The starting design is a nanobody that sits against a largely loop-built surface of its target, an alpha/beta hydrolase family protein from Armatimonadota.

Target sequence: MSNKSTLILHGWGGNKPEHWQEHLAATLTAAGQTVHYPKLPEPTAPNLELWIAGQEAAFAAAGDPDNLTVVCHSLGAITYLHVASRATAKLAERVLLVAPPYVVPGIPPWSAPATVDTFFPPPLNADAIAKAATVTHLVGGNDDDYATWEQMETYAKRLGIECTMLPGAGHISPYWGYGKWEWVENWCLGSAELPPVAKK

Starting design: QVQLVETGGGLVQAGGSLRLSCAASGNISSIFLMGWFRQAPGKQRELVAAIYREGFTYYADSVKGRFTISRDNTKGSVYLQMNSLKPEDTAVYYCAASLNFRGKPSDTYWGRGTQVTVSS

Modelled complex:
């Protein structure tokens, strides 16, 4: 039996303990799965090249792409698009892009995360995404503060991947009720299938 | 439409503390970003601290470690705890809120301001 593993890629600021990615890591570990959950550097003042390097190191440490599931949230999903565009070989079997934000570079900061401008626009390379993983899927809410659903659909179309809208899911974060997200845990365990289902 | 009302300003000795409060009314469920700006006489208005709906925070370098921002999304309130105050913190402090952020210019709603004076 192959060693299935999961790589969890957080967004800006890292995660508080109640985040669904924290619950996911705990559930998969308790089930005996290998979990990779790197802490990317300076999460409240992220640097693009350091975050790319951090994800690349995590993929290298995980190895065995045919048995790897990847779950990316927010800026972590945007960073994955950069990583995949640079990859020369397959990275994973399945990749879930959760709530990728949309930022127009050059907007001056009243907003605190001006450092995120360098992440945008992400490369939207359909061939690279297809080479990087057997399946890539995008999921988002229709009321996310960081991107409209239309913007996320545009990402999916440009990347040549399927997408799912979860009504009322917002940024798919604890504020929006995504402390525990049963579907993603079951999907990573192999007992649920795409498309994503909203939290209970 | 959002209206913002600041309270808590006043006169304090250097080294002291003040807590500013800002109450939002109107369409508070649509407020994404709240924060505090300050303006001393003859100077540009500057961002002091900001807090996102989800609790992420930002602080200007000049106030890090001394000021703490917090927020109650249900009440539409934002707070600024100001410790170890210095004379250079003297300014009018304005509460601000924004509804749209997605990397675009957005409307910012402003309070009328509250005076903070730090005596040496």
């Amino acid at each position: 039996m192959s060693n299935k593993s999961t790589l969890i890629l957080h967004g800006w600021g890292g995660n508080k303990p109640e985040h669904w990615q924290e619950h996911l890591a705990a559930t998969l570990t308790a089930a005996g799965q290998t979990v990779h959950y790197p802490k990317l550097p300076e999460p409240t003042a992220p640097n693009l090249e350091l975050w790319i390097a951090g994800q690349e190191a995590a993929f290298a440490a995980a190895g065995d792409p045919d048995n790897l599931t990847v779950v990316c949230h927010s800026l972590g999903a945007i960073t994955y698009l950069h990583v995949a565009s640079r990859a020369t070989a397959k990275l994973a079997e399945r990749v879930l892009l959760v709530a990728p934000p949309y930022v127009v570079p050059g907007i001056p900061p009243w907003s605190a995360p001006a450092t995120v401008d360098t992440f945008f626009p992400p490369p939207l390379n359909a061939d690279a995404i297809a080479k990087a993983a057997t399946v890539t899927h995008l999921v988002g809410g229709n009321d996310d503060d960081y991107a409209t659903w239309e913007q996320m659909e545009t990402y999916a179309k440009r990347l040549g991947i399927e997408c799912t809208m979860l009504p009322g899911a917002g940024h798919i974060s604890p504020y929006w009720g995504y402390g525990k997200w049963e579907w993603v845990e079951n999907w990573c365990l192999g007992s649920a299938e795409l498309p994503p289902v909203a939290k209970k | 439409q959002v209206q913002l009302v600041e309270t808590g300003g006043g006169l304090v000795q250097a080294g002291g503390s003040l807590r500013l409060s800002c109450a939002a009314s109107g369409n508070i469920s649509s407020i994404f970003l709240m924060g505090w700006f300050r303006q001393a006489p003859g100077k540009q208005r500057e961002l002091v601290a900001a807090i996102y709906r989800e609790g992420f925070t930002y602080y200007a370098d000049s106030v890090k470690g001394r000021f703490t921002i917090s927020r109650d999304n249900t009440k539409g309130s934002v707070y600024l705890q100001m410790n170890s105050l210095k004379p250079e913190d003297t300014a009018v402090y304005y509460c601000a809120a924004s509804l749209n952020f997605r990397g675009k210019p957005s409307d910012t709603y402003w309070g009328r301001g509250t005076q903070v004076t730090v005596s040496s």

Residues are numbered sequentially along each chain, not by an antibody scheme. Every structure and binding outcome here is a computed prediction, with no measurement behind it.

The nanobody covers two main patches. At one, the target's helical W110 is surrounded by binder residues L33, F37, L47, A50, A96 and S98, and hydrogen-bonds to binder T108. At the other, binder R53 forms a salt bridge with target D145 and lies against target Y175, while binder E54 hydrogen-bonds to target S173. Nearby, binder F56 rests on target W12. Each variant is made from the best design so far, called the template, and compared with it. All edits are in the binder.

Under Y52N+F56Y+S98G+R102Y, predicted binding to the target is about the same. Binder N52 exchanges the tyrosine's contacts with target P113 and Y146 for a hydrogen bond to Y146. Binder Y56 stays on target W12, while G98 all but lets go of target W110. The tyrosine at binder 102 loses the arginine's hydrogen bond to the backbone of target D144 but spreads along target D145 to T148. Gains and losses may cancel, and the starting design remains the template.

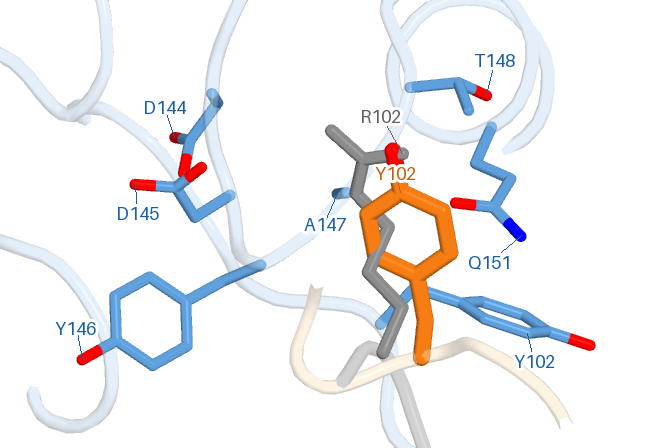
R102Y beside target residues D144 to T148, with the old side chain in gray, the new one in orange and the target's residues in blue. Each close-up shows one of several predicted models, with close polar atoms joined by dashes; a bond that most other predictions lack is treated as absent in the text.

The variant A97T+S98R is classed as roughly affinity-neutral in the prediction. Binder position 97 only grazes target W110 as either alanine or threonine, and R98 lies against that indole as the serine did. The much longer side chain finds no new partner, which may be why it adds nothing. Neither edit is kept.

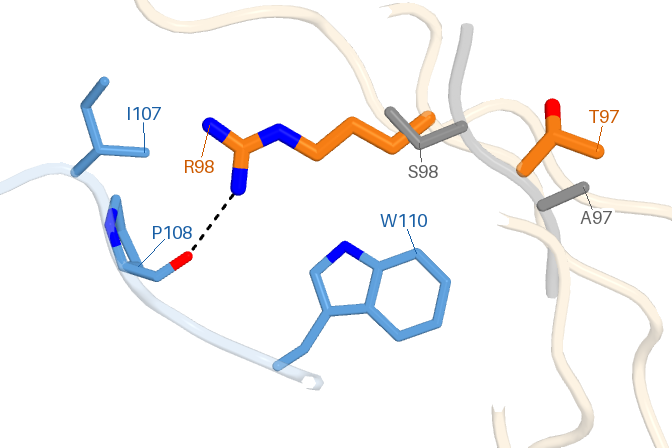
A97T and S98R near target I107, P108 and W110.

Against the target, F32M+Y52D+R102L makes for a worse predicted binder. In the template, binder F32, Y52 and R102 all touch the target loop around D145 and Y146. The variant cannot be placed reliably, so its contacts are unknown. Removing aromatic rings and a positive charge while adding an acid plausibly suits this acidic loop poorly, but no single edit can be blamed. The template stands.

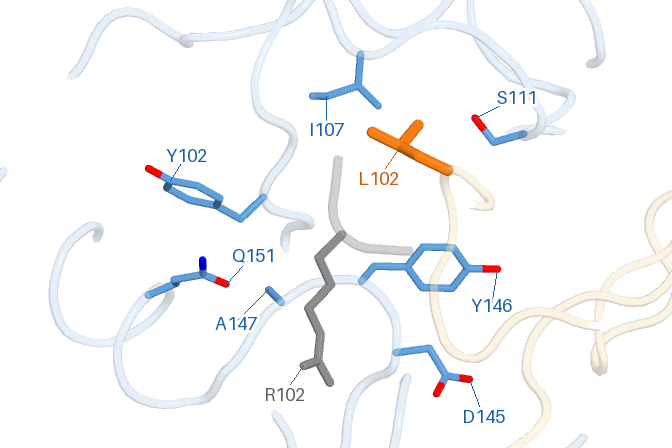
R102L near target D145, Y146 and A147, with the variant laid onto the template's pose.

For the K104R variant, we would expect binding to be weaker than the template's. Binder K104 only brushes target I107, and arginine preserves its charge, yet the model no longer settles on a binding position. The contacts do not explain this result, and the lysine stays.

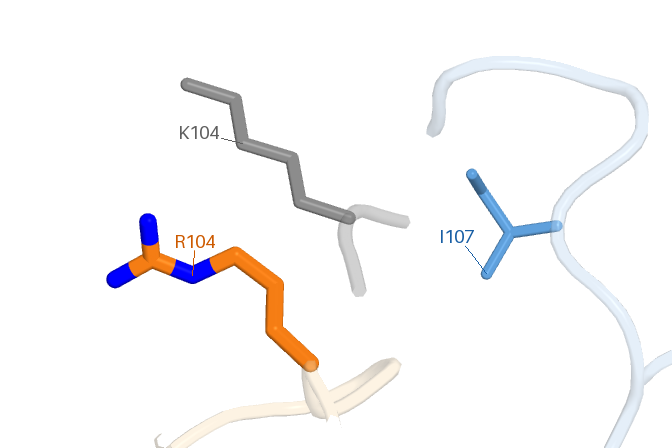
K104R and target I107, with the variant superimposed on the template's pose.

With L33V+Y58N in place, the binder is predicted to outperform the template. Binder V33 keeps the leucine's contact with target W110 but leaves S111. At binder 58, a tyrosine resting on target A112 becomes an asparagine that hydrogen-bonds to the backbone of target S111 and touches P113. The nanobody shifts, bringing binder F56 onto target P113 and V116 and moving binder E54 from target Y175 to Y146. Smaller side chains may allow a better seating beside the short helix, though the two edits cannot be separated. This variant becomes the template.

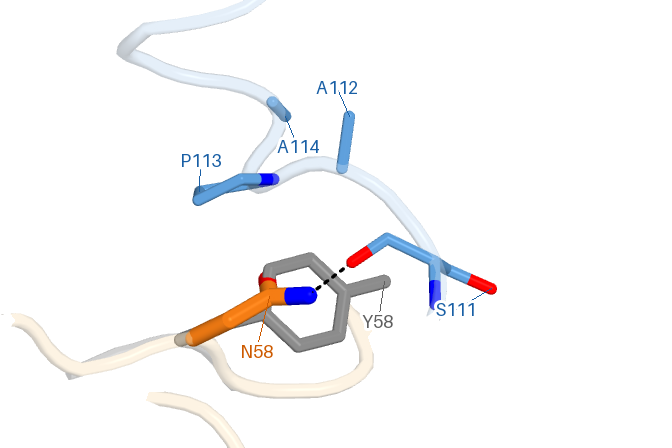
Y58N beside target S111, A112 and P113, with the old binder laid onto the new pose.

Where F56I is made, the binder's predicted affinity falls sharply. In this template, binder F56 lies among target W12, P105, P113 and V116, a hydrophobic cluster well suited to a broad, flat ring. Isoleucine is also nonpolar, but it is shorter and branches near the backbone. The variant has no dependable placement, which suggests that this particular pose relies on the ring's shape and reach. The edit is not adopted.

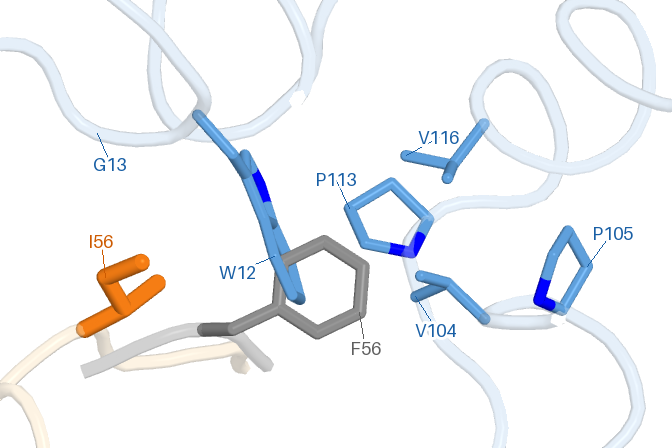
F56I among target W12, P105, P113 and V116.

Under G35Y+R53D, predicted binding is far worse, and the template is unchanged. Binder G35 sits at the fringe of target W110, where a tyrosine may not have room. R53D removes the salt bridge to target D145 and would set one carboxylate near another. Either could be damaging, and the model offers no trustworthy complex to tell them apart.

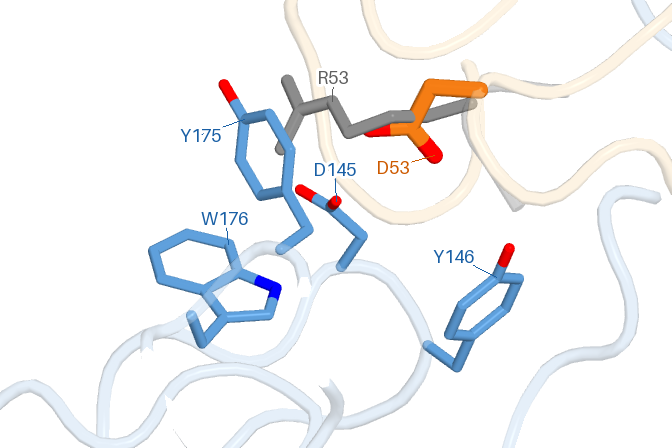
R53D near target D145, Y175 and W176, with the variant placed on the template's pose.

The prediction classes R53M+E54N+F56T+T57Y as strongly affinity-reducing. These edits rewrite much of CDR2. They remove the charge that binder R53 offers target D145, alter the binder E54 group that hydrogen-bonds to target S173, and take binder F56's ring out of its hydrophobic cluster. They also add bulk at binder T57, which only skims target W12 and P113. The new placement is too uncertain to apportion the loss, and none is carried forward.

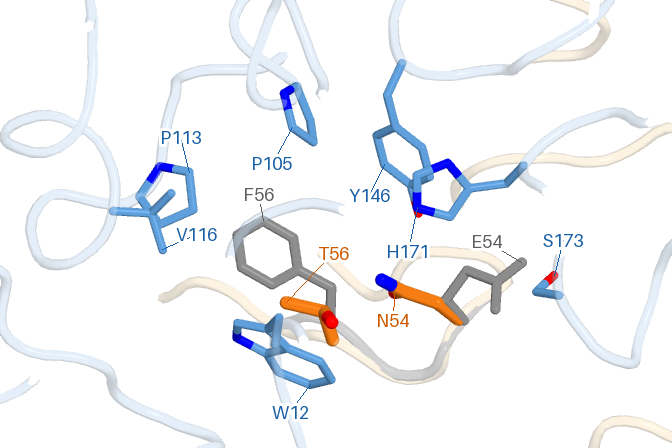
E54N and F56T near target W12, P113, H171 and S173, with the variant overlaid on the template's pose.

Against the target, A50S+R53K makes for a weaker binder in the model. Binder S50 still touches target W110, and K53 retains both the salt bridge to target D145 and the contact with Y175. The pose shifts, with binder V33 and Y52 reaching target S111 while binder F37, E54 and F56 lose target P109, Y146 and P113, respectively. The contacts give no clear cause. Lysine may be a poor substitute for the flat guanidinium group, or a hydroxyl may be unwelcome beside the indole. The template is retained.

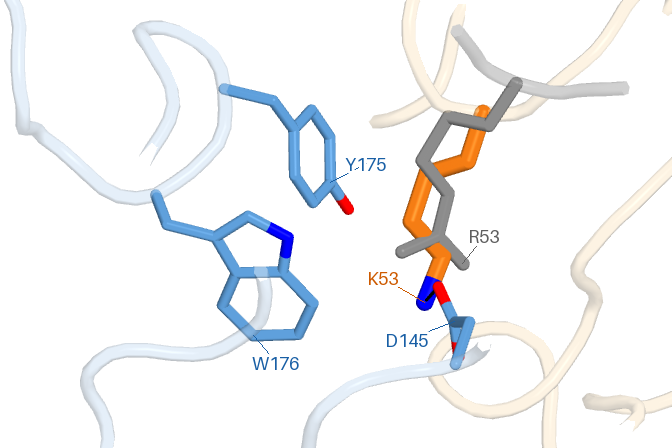
R53K with target D145, Y175 and W176.

For the Y52N variant, we would expect binding to be stronger than the template's. Binder Y52, which in this template touches target P105 and hydrogen-bonds to its backbone, gives way to an asparagine bonded to target Y146. The pose moves, and binder F32 gains target I107 and P108 while binder V33 regains target S111. Binder F37, E54 and F56 lose the same contacts as in the previous variant, so those losses alone are unlikely to decide either outcome.

Here the gain belongs to a single edit, probably through its new hydrogen bond and the reseating it permits. When Y52N was part of a variant with no net effect, the accompanying edits or the different template may have hidden its value. This variant is the new template.

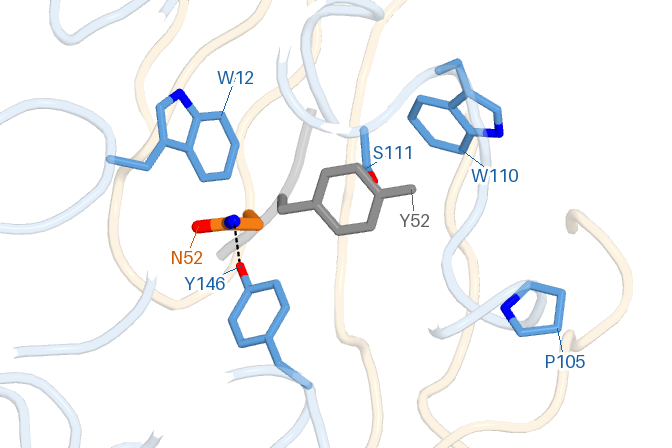
Y52N with target P105, W110, S111 and Y146.

With E54D+N100K+S106T in place, the binder outperforms the template in the prediction. The shorter binder D54 keeps the hydrogen bond to target S173, trades one with target W176 for one with Y146, and leaves H171. It remains close to the like charge of target D145. Binder K100 hydrogen-bonds to the backbone of D145, which the asparagine scarcely reached, while binder 106 has no lasting contact before or after. Binder F56 moves from target G13 toward Y146 and H171, and binder R102 loses its hold on target N142 and D143. A new cation beside the acidic loop is a plausible benefit, though it is not tested alone. All three edits pass into the template.

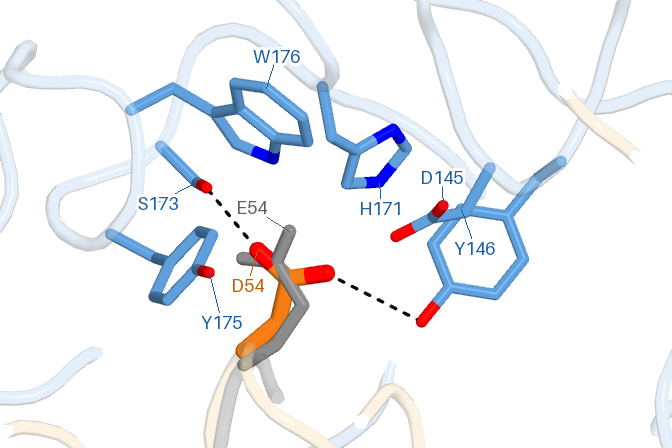
E54D among target D145, Y146, H171, S173 and W176.

Where F32P+F56I+L99V+D107E is made, predicted affinity climbs. Binder P32 keeps contact with target I107 and D145 but gives up P108 and Y146. Binder I56 sits against target W12 and G13, releasing Y146 and H171, and binder positions 99 and 107 stay off the target. Elsewhere, binder K100 forms a salt bridge with target D145 and binder S98 meets target P108. Binder D54 is no longer close to D145, and swaps its hydrogen bond with target Y146 for one with the backbone of Y175.

The better arrangement of charges may account for the gain, although no one edit can claim it. F56I, so costly earlier, is now accommodated, perhaps because the ring had already left target P113 and V116. This variant takes over as the template.

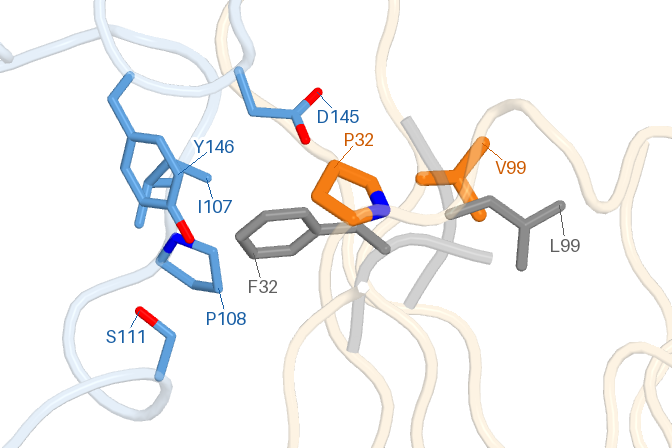
F32P and L99V near target I107, P108, D145 and Y146.

Under S98A+R102P+K104R+P105R, predicted binding is essentially unaffected. Binder A98 keeps target P108 and adds W110, and binder 102 has no stable contact as either arginine or proline. Binder R104 reaches target V103 and Y146 to T148 and hydrogen-bonds to target Q151, where the lysine held nothing. The arginine at binder 105, however, loses the proline's contact with the target's own P105. K104R is thus tolerated in this setting, but its added contacts bring the variant no net gain, and the template stays.

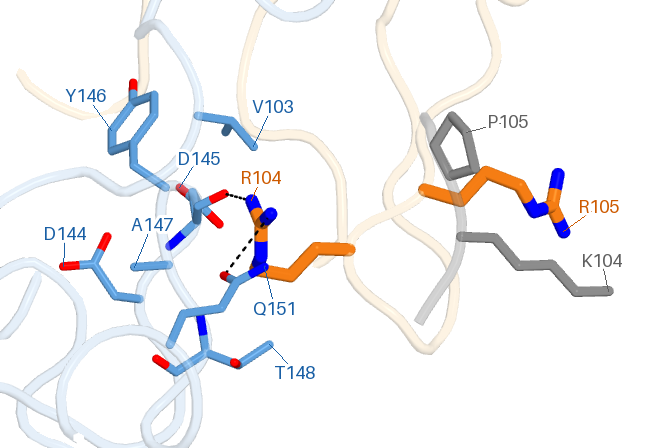
K104R and P105R near target V103, Y146, T148 and Q151, with the old binder superimposed on the new pose.

The variant R53E+S98Y is predicted to be strongly affinity-reducing. Binder R53 pairs with target D145, lies against target Y175 and W176, and hydrogen-bonds to Y175. Glutamate keeps only the contact with Y175 and turns the salt bridge into a meeting of like charges. Binder Y98 touches target P108 as the serine did, and binder T106 loses its contact with target G106. Charge reversal is the likelier cause, since every variant that replaces R53 fares worse, though each also carries other edits. The variant is set aside.

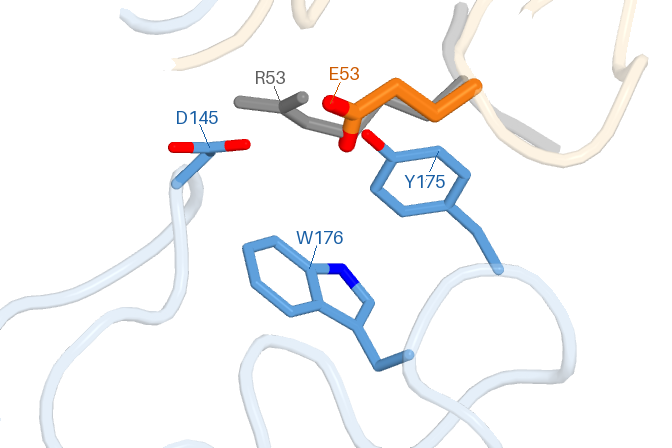
R53E beside target D145, Y175 and W176.

Against the target, T108P makes for a poorer predicted binder. Binder T108 hydrogen-bonds to target W110, whereas proline, which lacks the hydroxyl, merely rests against it. The salt bridge from binder K100 to target D145 and the contact of binder T106 with target G106 also disappear, suggesting that proline's constrained backbone disturbs CDR3 more widely. The threonine is kept.

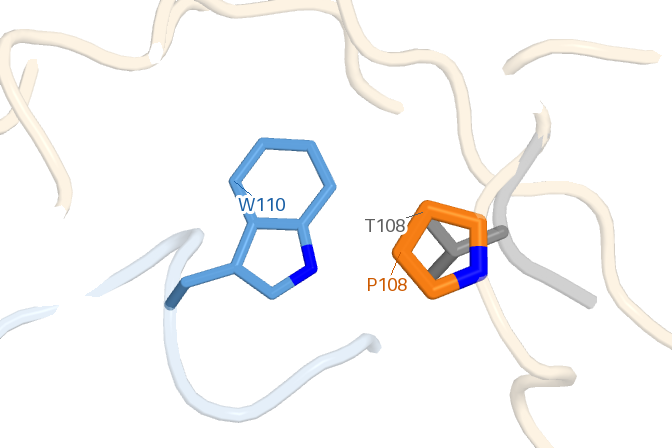
T108P against target W110.

The best design overall carries F32P+L33V+Y52N+E54D+F56I+Y58N+L99V+N100K+S106T+D107E. It is predicted to bind far better than the starting design, and its interface is modelled with confidence.

Final design: QVQLVETGGGLVQAGGSLRLSCAASGNISSIPVMGWFRQAPGKQRELVAAINRDGITNYADSVKGRFTISRDNTKGSVYLQMNSLKPEDTAVYYCAASVKFRGKPTETYWGRGTQVTVSS

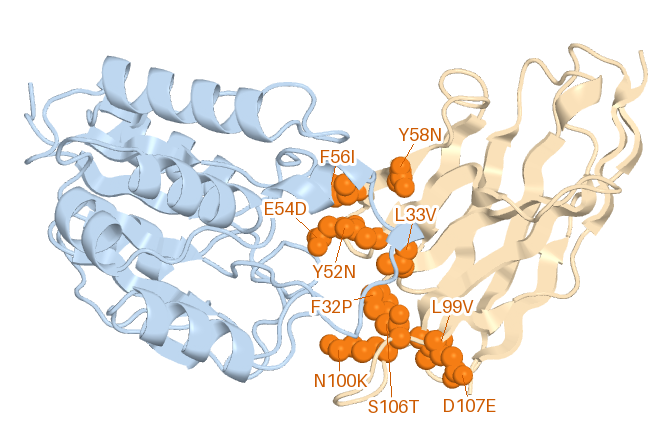
The final complex, with the target in pale blue, the binder in pale orange and the side chains that differ from the start as orange spheres.

The predictions favor a binder that encloses target W110 in nonpolar side chains, here V33, F37, L47, A50 and A96, with a threonine at binder 108 to hydrogen-bond to it. At target D145 they favor positive charge, supplied by binder K100 and by binder R53, which also engages target Y175 and W176. Short polar side chains suit the positions in between: binder N52 bonds to target Y146, D54 to target S173 and the Y175 backbone, and N58 to the backbone of the target's W110–S111 helix. Binder 56 is best given a hydrophobic residue against target W12, with the preferred shape depending on the pose.

The predictions argue against replacing binder R53, above all with an acid, and against proline at binder 108. Bulk at binder 35 and an acid at binder 52 are also suspect, though each appears only alongside other edits. Binder 98 accepts several side chains, and binder 102 is dispensable in the final pose. At binder 56 and 104, the same edit appears in variants with different outcomes, so a substitution is best judged afresh whenever the pose has moved.